The starting design is a 117-residue nanobody (VHH) that settles into no well-defined position on its target, a DUF5622 domain-containing protein from Thermoprotei. All structures and outcomes described here are computed predictions, untested by experiment.

Target sequence: MKALIRIVGGAHRIKEIYDSYVKEIKEYNNQIKHTGFYLMPVRKTVKKSRKDPSKVKYNYYYGRYWYLYISTKERGIYVYVGKEKPLESLPDPPKNPLEGVEIIYDGNDILIPEDQFEKVKDLFKGYTSIVEGSKKK

Starting nanobody: QVQLQESGGGLVQPGGSLRLSCAASGFTVSDLYMRWYRQAPGEEREFVAFITPGNGRTNYADSVKGRFTISRDNGKNTLYLQMNSLKPEDTAVYFCVALVTGGIWSWGQGTQVTVSS

The predicted pose of the binder on its target:
Amino acid sequence: MKALIRIVGGAHRIKEIYDSYVKEIKEYNNQIKHTGFYLMPVRKTVKKSRKDPSKVKYNYYYGRYWYLYISTKERGIYVYVGKEKPLESLPDPPKNPLEGVEIIYDGNDILIPEDQFEKVKDLFKGYTSIVEGSKKK
Amino acid sequence: QVQLQESGGGLVQPGGSLRLSCAASGFTVSDLYMRWYRQAPGEEREFVAFITPGNGRTNYADSVKGRFTISRDNGKNTLYLQMNSLKPEDTAVYFCVALVTGGIWSWGQGTQVTVSS
């Protein structure tokens, strides 16, 4: 039976964590710019409802996809090259601090499974954490 | 040490076909990121085609998409560029390019393709 941990006001903290991570990835990309490789800081995908195309859902993937930038006469193109560091000689990229953590949003709060929260609890230092005893949600 | 040698260029009429070869030594062609580039007289080098190591995903410049095909033969350790429906605008020196250790792109010496009636 897994409890959920509610982080009161935690949604704003998640934004801060990801904004900082995106900044680290941008600094990393500047460091490796001469190679042409690029780690996408965040990839946003959009799904539209077939019944109501005005309804969209956004999914965000941070530091997950690698590309190679190629200049052409008319524009640059990014060619997808995989999910792993493409050359061993590249420095290791900054790690996603929330890797493997399920985050459930509830207004300004978030809920994280207790076992996953233990891995990242230092990121939420100073926030009120409440153990919620049900494994539903 | 990586060495790349292009061949298969020549004179061809518009609408014709050629297959360029790039013989590689010092590495296996499926292990490295590889490209074809071209350079027409008085112009900058232009990307043509790209293939990833391993699974061999490909990408093409818009100007050649549907007419050119990049491929490789691991048994012969050779990269290919099949060029169909050639146009005078395809006239250029074609270069084979590989990403070598240290993140440096190594270039062959090039092979001339001339498309003229």

Residues are numbered sequentially along each chain, not by an antibody scheme. Every change is in the nanobody, and each mutant is built on and compared with the baseline, the best design so far.

The Y33F/G102I/G103R mutant is expected to bind less tightly than the starting design. It removes a hydroxyl from CDR1 and replaces two flexible CDR3 glycines with a branched and a positively charged residue. Neither design docks reliably, so contacts cannot explain the decline.

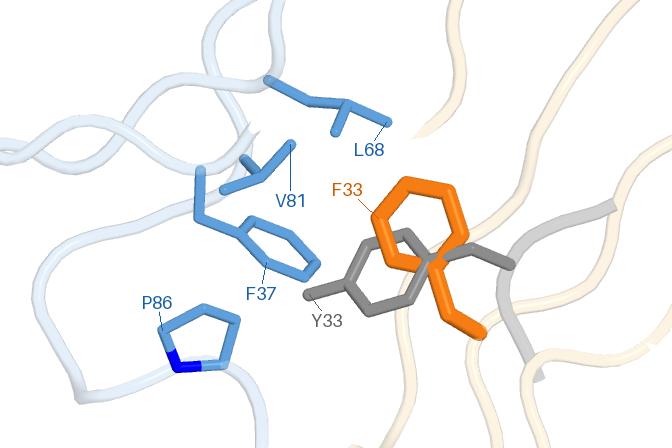
Y33F is shown with the old side chain in gray, the new one in orange, and target F37, L68, V81 and P86 in blue. Dashes in these pictures mark polar contacts in a single prediction; the description keeps to bonds found in a majority of the models.

Following R35I, F50A and G103D, the target is predicted to be bound less well. CDR1 loses a positive charge, CDR2 loses a ring and CDR3 gains an acid. The placement is again unresolved, and the starting design remains the baseline.

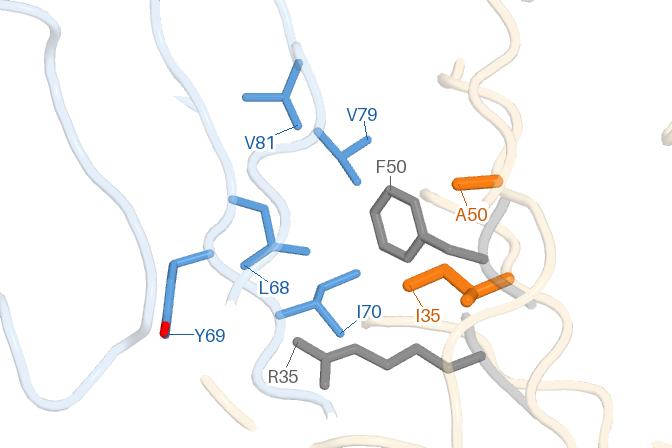
F50A and R35I are shown with target L68, Y69, I70, V79 and V81.

For the F50L mutant, predicted binding improves greatly. The nanobody now takes a defined position, with L50 in CDR2 resting against L68, I70 and V79 on the target's strands. Leucine is hydrophobic like phenylalanine but smaller, and may fit this aliphatic patch more easily than a rigid ring. F50L is carried forward.

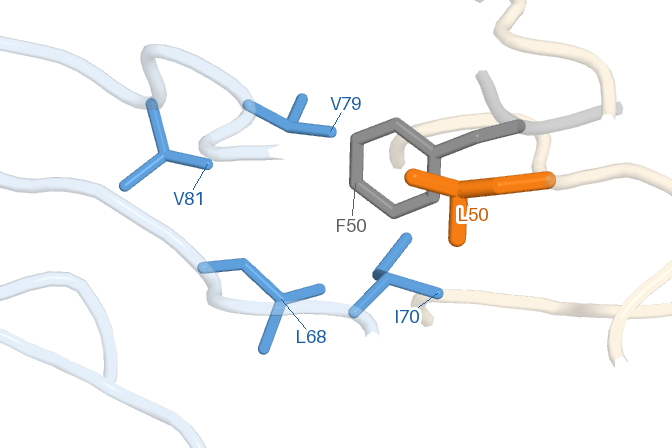
F50L is shown with target L68, I70, V79 and V81.

The Y33G/L99E/G103A mutant is expected to bind far less tightly than this new baseline. Before the changes, Y33 lies against target F37, L68 and V81, L99 in CDR3 meets target F37 and L87, and G103 only grazes the surface. Afterwards no reliable placement remains. Removing a ring and bringing a charge to this hydrophobic patch could each be responsible.

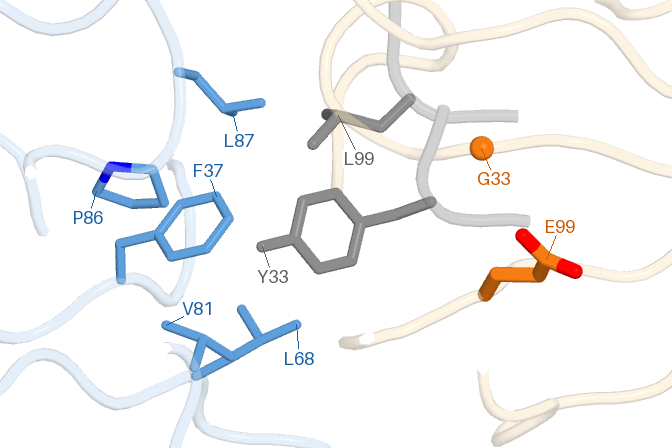
Y33G and L99E are shown with target F37, L68, V81, P86 and L87.

Following W105I, the target is predicted to be bound far less well. W105 in CDR3 contacts target L68, whereas the isoleucine mutant has no dependable docking position. Hydrophobic character alone seems insufficient here, and the reach or broad face of the indole may matter.

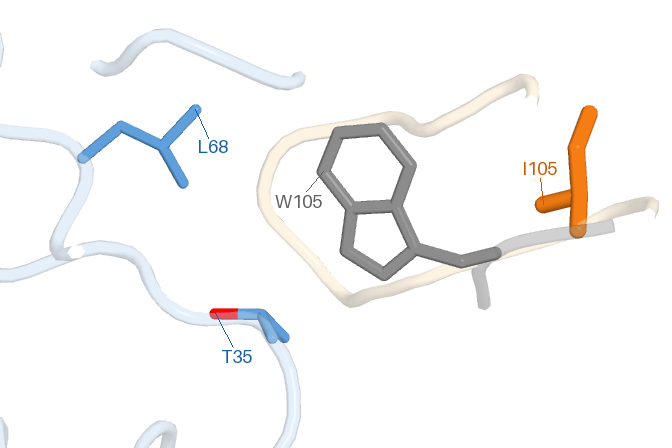
W105I is laid onto the baseline's pose, with target T35 and L68.

For the R57T/G103N/W105V mutant, predicted binding deteriorates sharply. In the baseline, R57 in CDR2 hydrogen-bonds to the backbone of target Y80, G103 brushes target T35, L87 and S89, and W105 meets target L68. The mutant cannot be placed with confidence. Losing tryptophan may suffice, as it does in W105I, although the other changes could contribute.

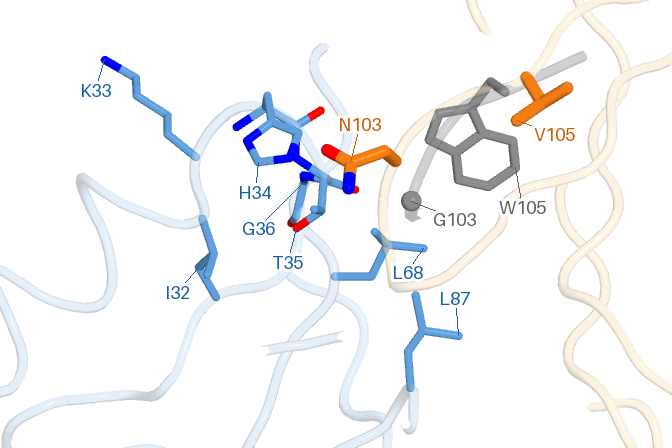
G103N and W105V are laid onto the baseline's pose, with target residues including H34, T35, L68 and L87.

The G102F mutant is expected to bind less tightly than the baseline. Glycine scarcely reaches target S89, while phenylalanine lies against target H34, T35, S89, L90 and P91 and makes a backbone hydrogen bond to S89. Elsewhere, framework E46 loses its contact with target K73. The local gains do not explain the decline, and may come at a cost to the overall fit.

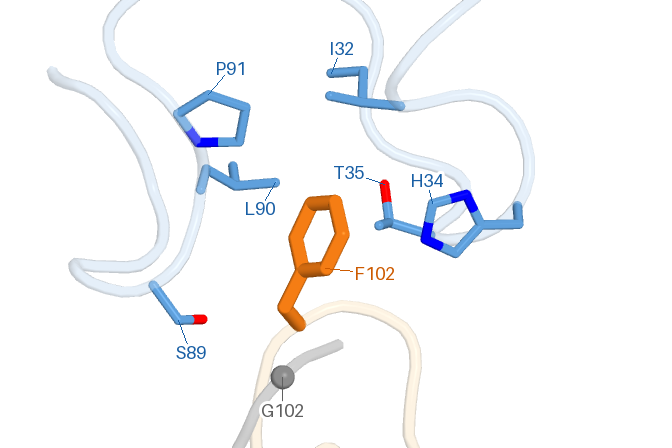
G102F is shown with target I32, H34, T35, S89, L90 and P91.

Following L50F, G102P and I104L, the target is predicted to be bound much more weakly. The defined placement disappears, including the fit of L50 against target L68, I70 and V79. Undoing F50L is a plausible cause, but proline may also constrain CDR3. Nanobody I104 has no persistent target contact to lose.

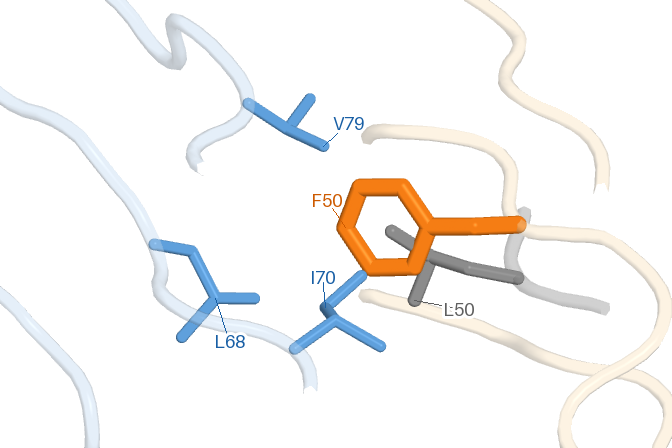
L50F is shown with target L68, I70 and V79.

For the N59V/V100L/T101S mutant, predicted binding improves greatly. In CDR2, N59 contacts only target V79, whereas V59 also reaches target I77, matching a nonpolar side chain to a nonpolar strand. Two previously unengaged CDR3 positions now reach the target: L100 grazes its L87, and S101 makes a backbone hydrogen bond to its S89. W105 gains a hydrogen bond to the backbone of target H34, while E46 loses target K73 and L50 loses target V79. No one change can be credited, and all three join F50L in the baseline.

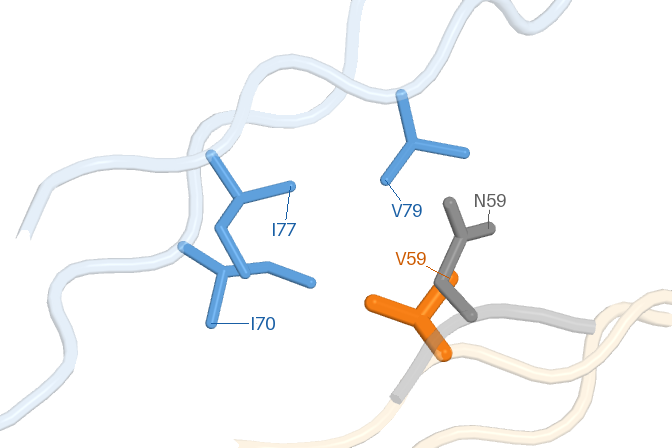
N59V is shown with target I70, I77 and V79.

The Y33E mutant is expected to bind far less tightly than this baseline. Tyrosine covers target F37, L68 and V81, and with glutamate the nanobody no longer docks reliably. A carboxylate is costly to bury among hydrophobic side chains and presumably cannot replace the ring's packing.

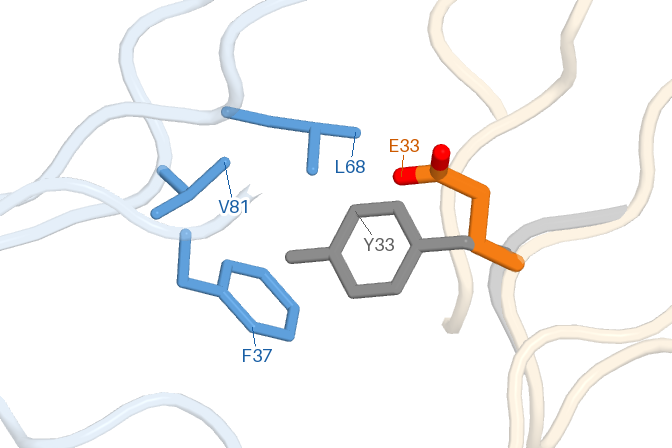
Y33E is laid onto the baseline's pose, with target F37, L68 and V81.

Following R57Y, the target is predicted to be bound about as well as before. The hydrogen bond to the backbone of target Y80 disappears, and tyrosine finds no lasting partner. V59 gains target I70 as L50 loses target L68. The arginine's bond thus appears dispensable, but the change is not kept.

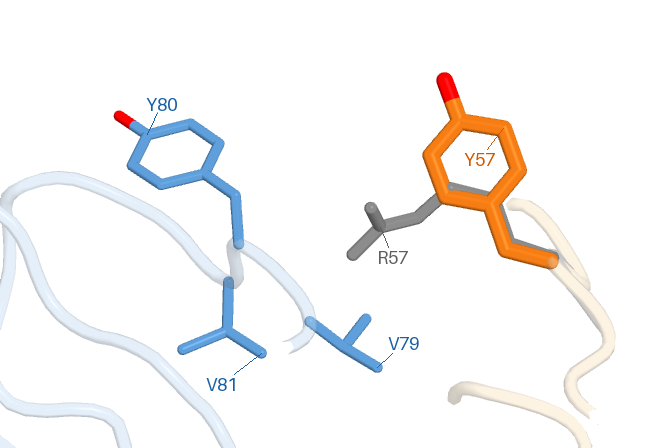
R57Y is shown with target V79, Y80 and V81.

For the Y33I/G103F/W105S mutant, predicted binding deteriorates sharply. I33 retains target F37 and L68 but misses V81, and S105 keeps neither the hydrogen bond to target H34 nor the packing against target T35. L50 also loses target L68, and S101 its bond to target S89. Packing of F103 against target H34 and E46 against target K73 apparently cannot offset these losses.

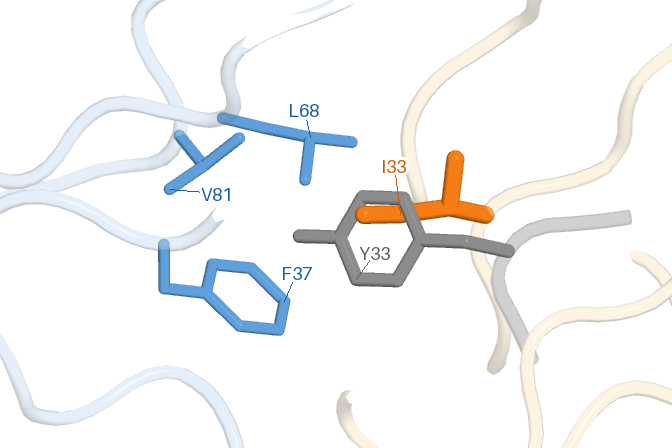
Y33I is shown with target F37, L68 and V81.

The Y33F mutant is expected to bind about as well as the baseline. Phenylalanine preserves the contacts with target F37, L68 and V81, although L50 loses target L68. Set beside Y33E, this suggests that the ring matters and the hydroxyl adds little. The baseline keeps tyrosine.

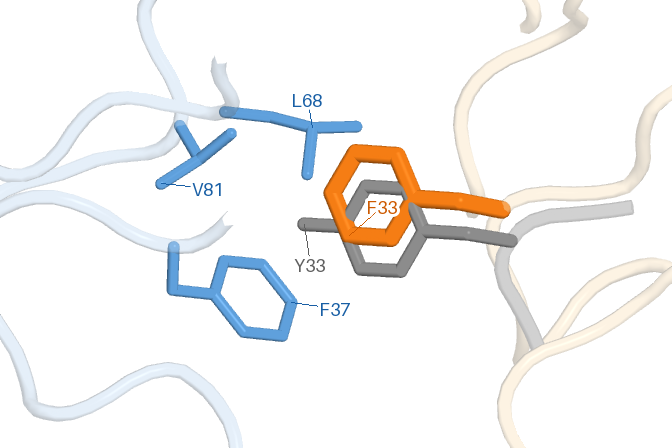
Y33F is shown with target F37, L68 and V81.

Following L32Y, L50F and N55D, the target is predicted to be bound less well. Nanobody positions 32 and 55 make no stable target contact before or after. F50 is accommodated here, adding target V79 to the L68 and I70 that leucine touches, but S101 loses its bond to target S89. The larger ring may shift the nanobody, though indirect effects of the other changes cannot be excluded.

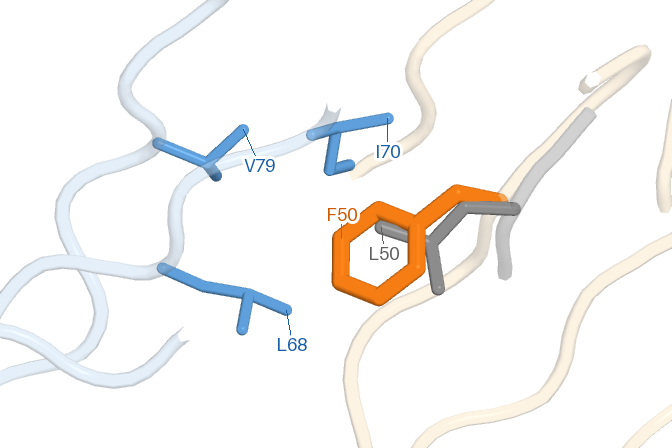
L50F is shown with target L68, I70 and V79.

For the R57K mutant, predicted binding is essentially unchanged. Lysine keeps the positive charge but only brushes target V79 and Y80, without arginine's hydrogen bond. As with R57Y, that bond seems to contribute little, and the baseline stands.

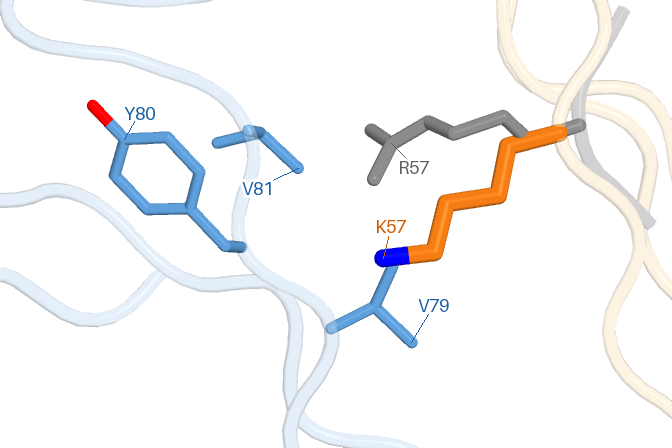
R57K is shown with target V79, Y80 and V81.

The L99M/G102T/G103A mutant is expected to bind about as tightly as the baseline. M99 keeps target F37 and exchanges target T35 for L87. T102 adds packing against target T35 and L90 and a backbone hydrogen bond to target S89, while A103 gives up glycine's faint contacts. The hydrogen bonds of S101 and W105 are lost, as is the contact of L50 with target L68. Gains and losses may cancel, and none of the changes is kept.

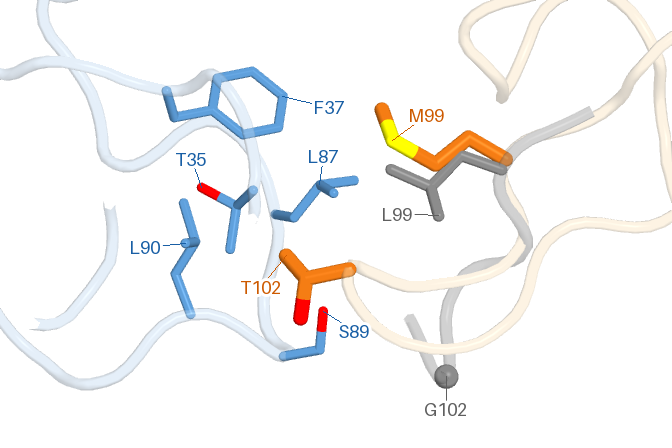
G102T and L99M are shown with target T35, F37, L87, S89 and L90, with the baseline laid onto the mutant's pose.

Following L100V, G102F and G103Y, the target is predicted to be bound better than by the baseline. Where glycine only grazes target S89, F102 spans the target's helical I32, H34 and T35 and its loop residues S89, L90 and P91, with backbone hydrogen bonds to H34 and S89. V100 still just brushes target L87, and Y103 only skims target H34. V59 gains target I70, while L50 loses target L68 and S101 its bond to target S89. F102 makes the most conspicuous new contacts, yet G102F alone is unfavorable in an earlier baseline, so any benefit probably depends on the surrounding residues. All three changes are kept.

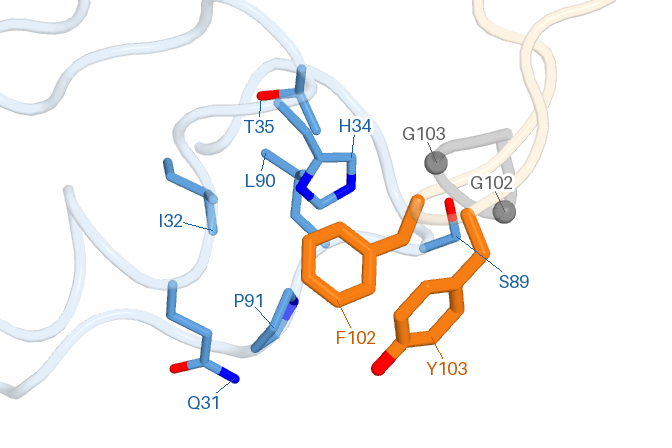
G102F and G103Y are shown with target residues including I32, H34, T35, S89, L90 and P91, with the preceding baseline laid onto the mutant's pose.

This mutant is the best design overall, with a confidently modelled interface and far better predicted binding than the start. It carries F50L, N59V, T101S, G102F and G103Y, position 100 having returned to valine.

Final nanobody: QVQLQESGGGLVQPGGSLRLSCAASGFTVSDLYMRWYRQAPGEEREFVALITPGNGRTVYADSVKGRFTISRDNGKNTLYLQMNSLKPEDTAVYFCVALVSFYIWSWGQGTQVTVSS

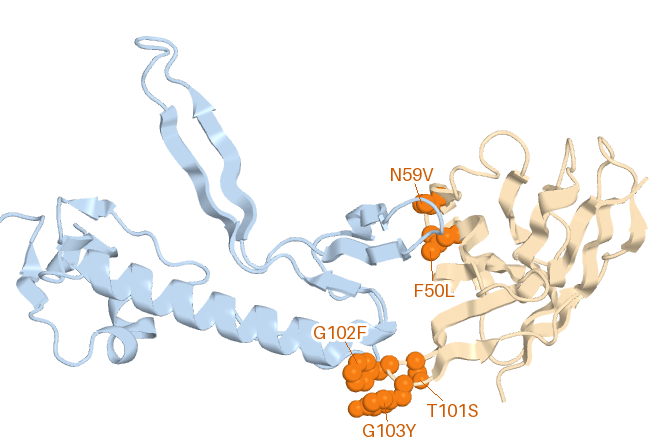
The final complex is shown with the target in pale blue, the nanobody in pale orange and the side chains that differ from the start as orange spheres.

The predictions favor a binder that covers the target's hydrophobic strands with nonpolar side chains of suitable size. Position 33 suits tyrosine or phenylalanine, over target F37, L68 and V81. Leucine is preferred at 50, against target I70, and valine at 59 fits target I70, I77 and V79, although its contribution is not isolated. In CDR3, the favored arrangement has leucine or perhaps methionine at 99 near target F37, tryptophan at 105 beside target H34 and T35, and, in the final sequence context, phenylalanine at 102 between the target's helix and loop.

The framework supplies further modelled contacts that no mutant probes directly. F47 rests on target I70 and T72, E43 and E46 form salt bridges with target K73, and S63 hydrogen-bonds to target E74. D62 pairs with target R75, despite lying near the like charge of target E74.

Binder position 57 tolerates arginine, lysine or tyrosine. The predictions argue against glutamate at 33, a smaller replacement for W105 and a return to phenylalanine at 50, and less certainly against a charge at 99. They also caution against judging a change by its new contacts alone, since a local gain can accompany a poorer design overall.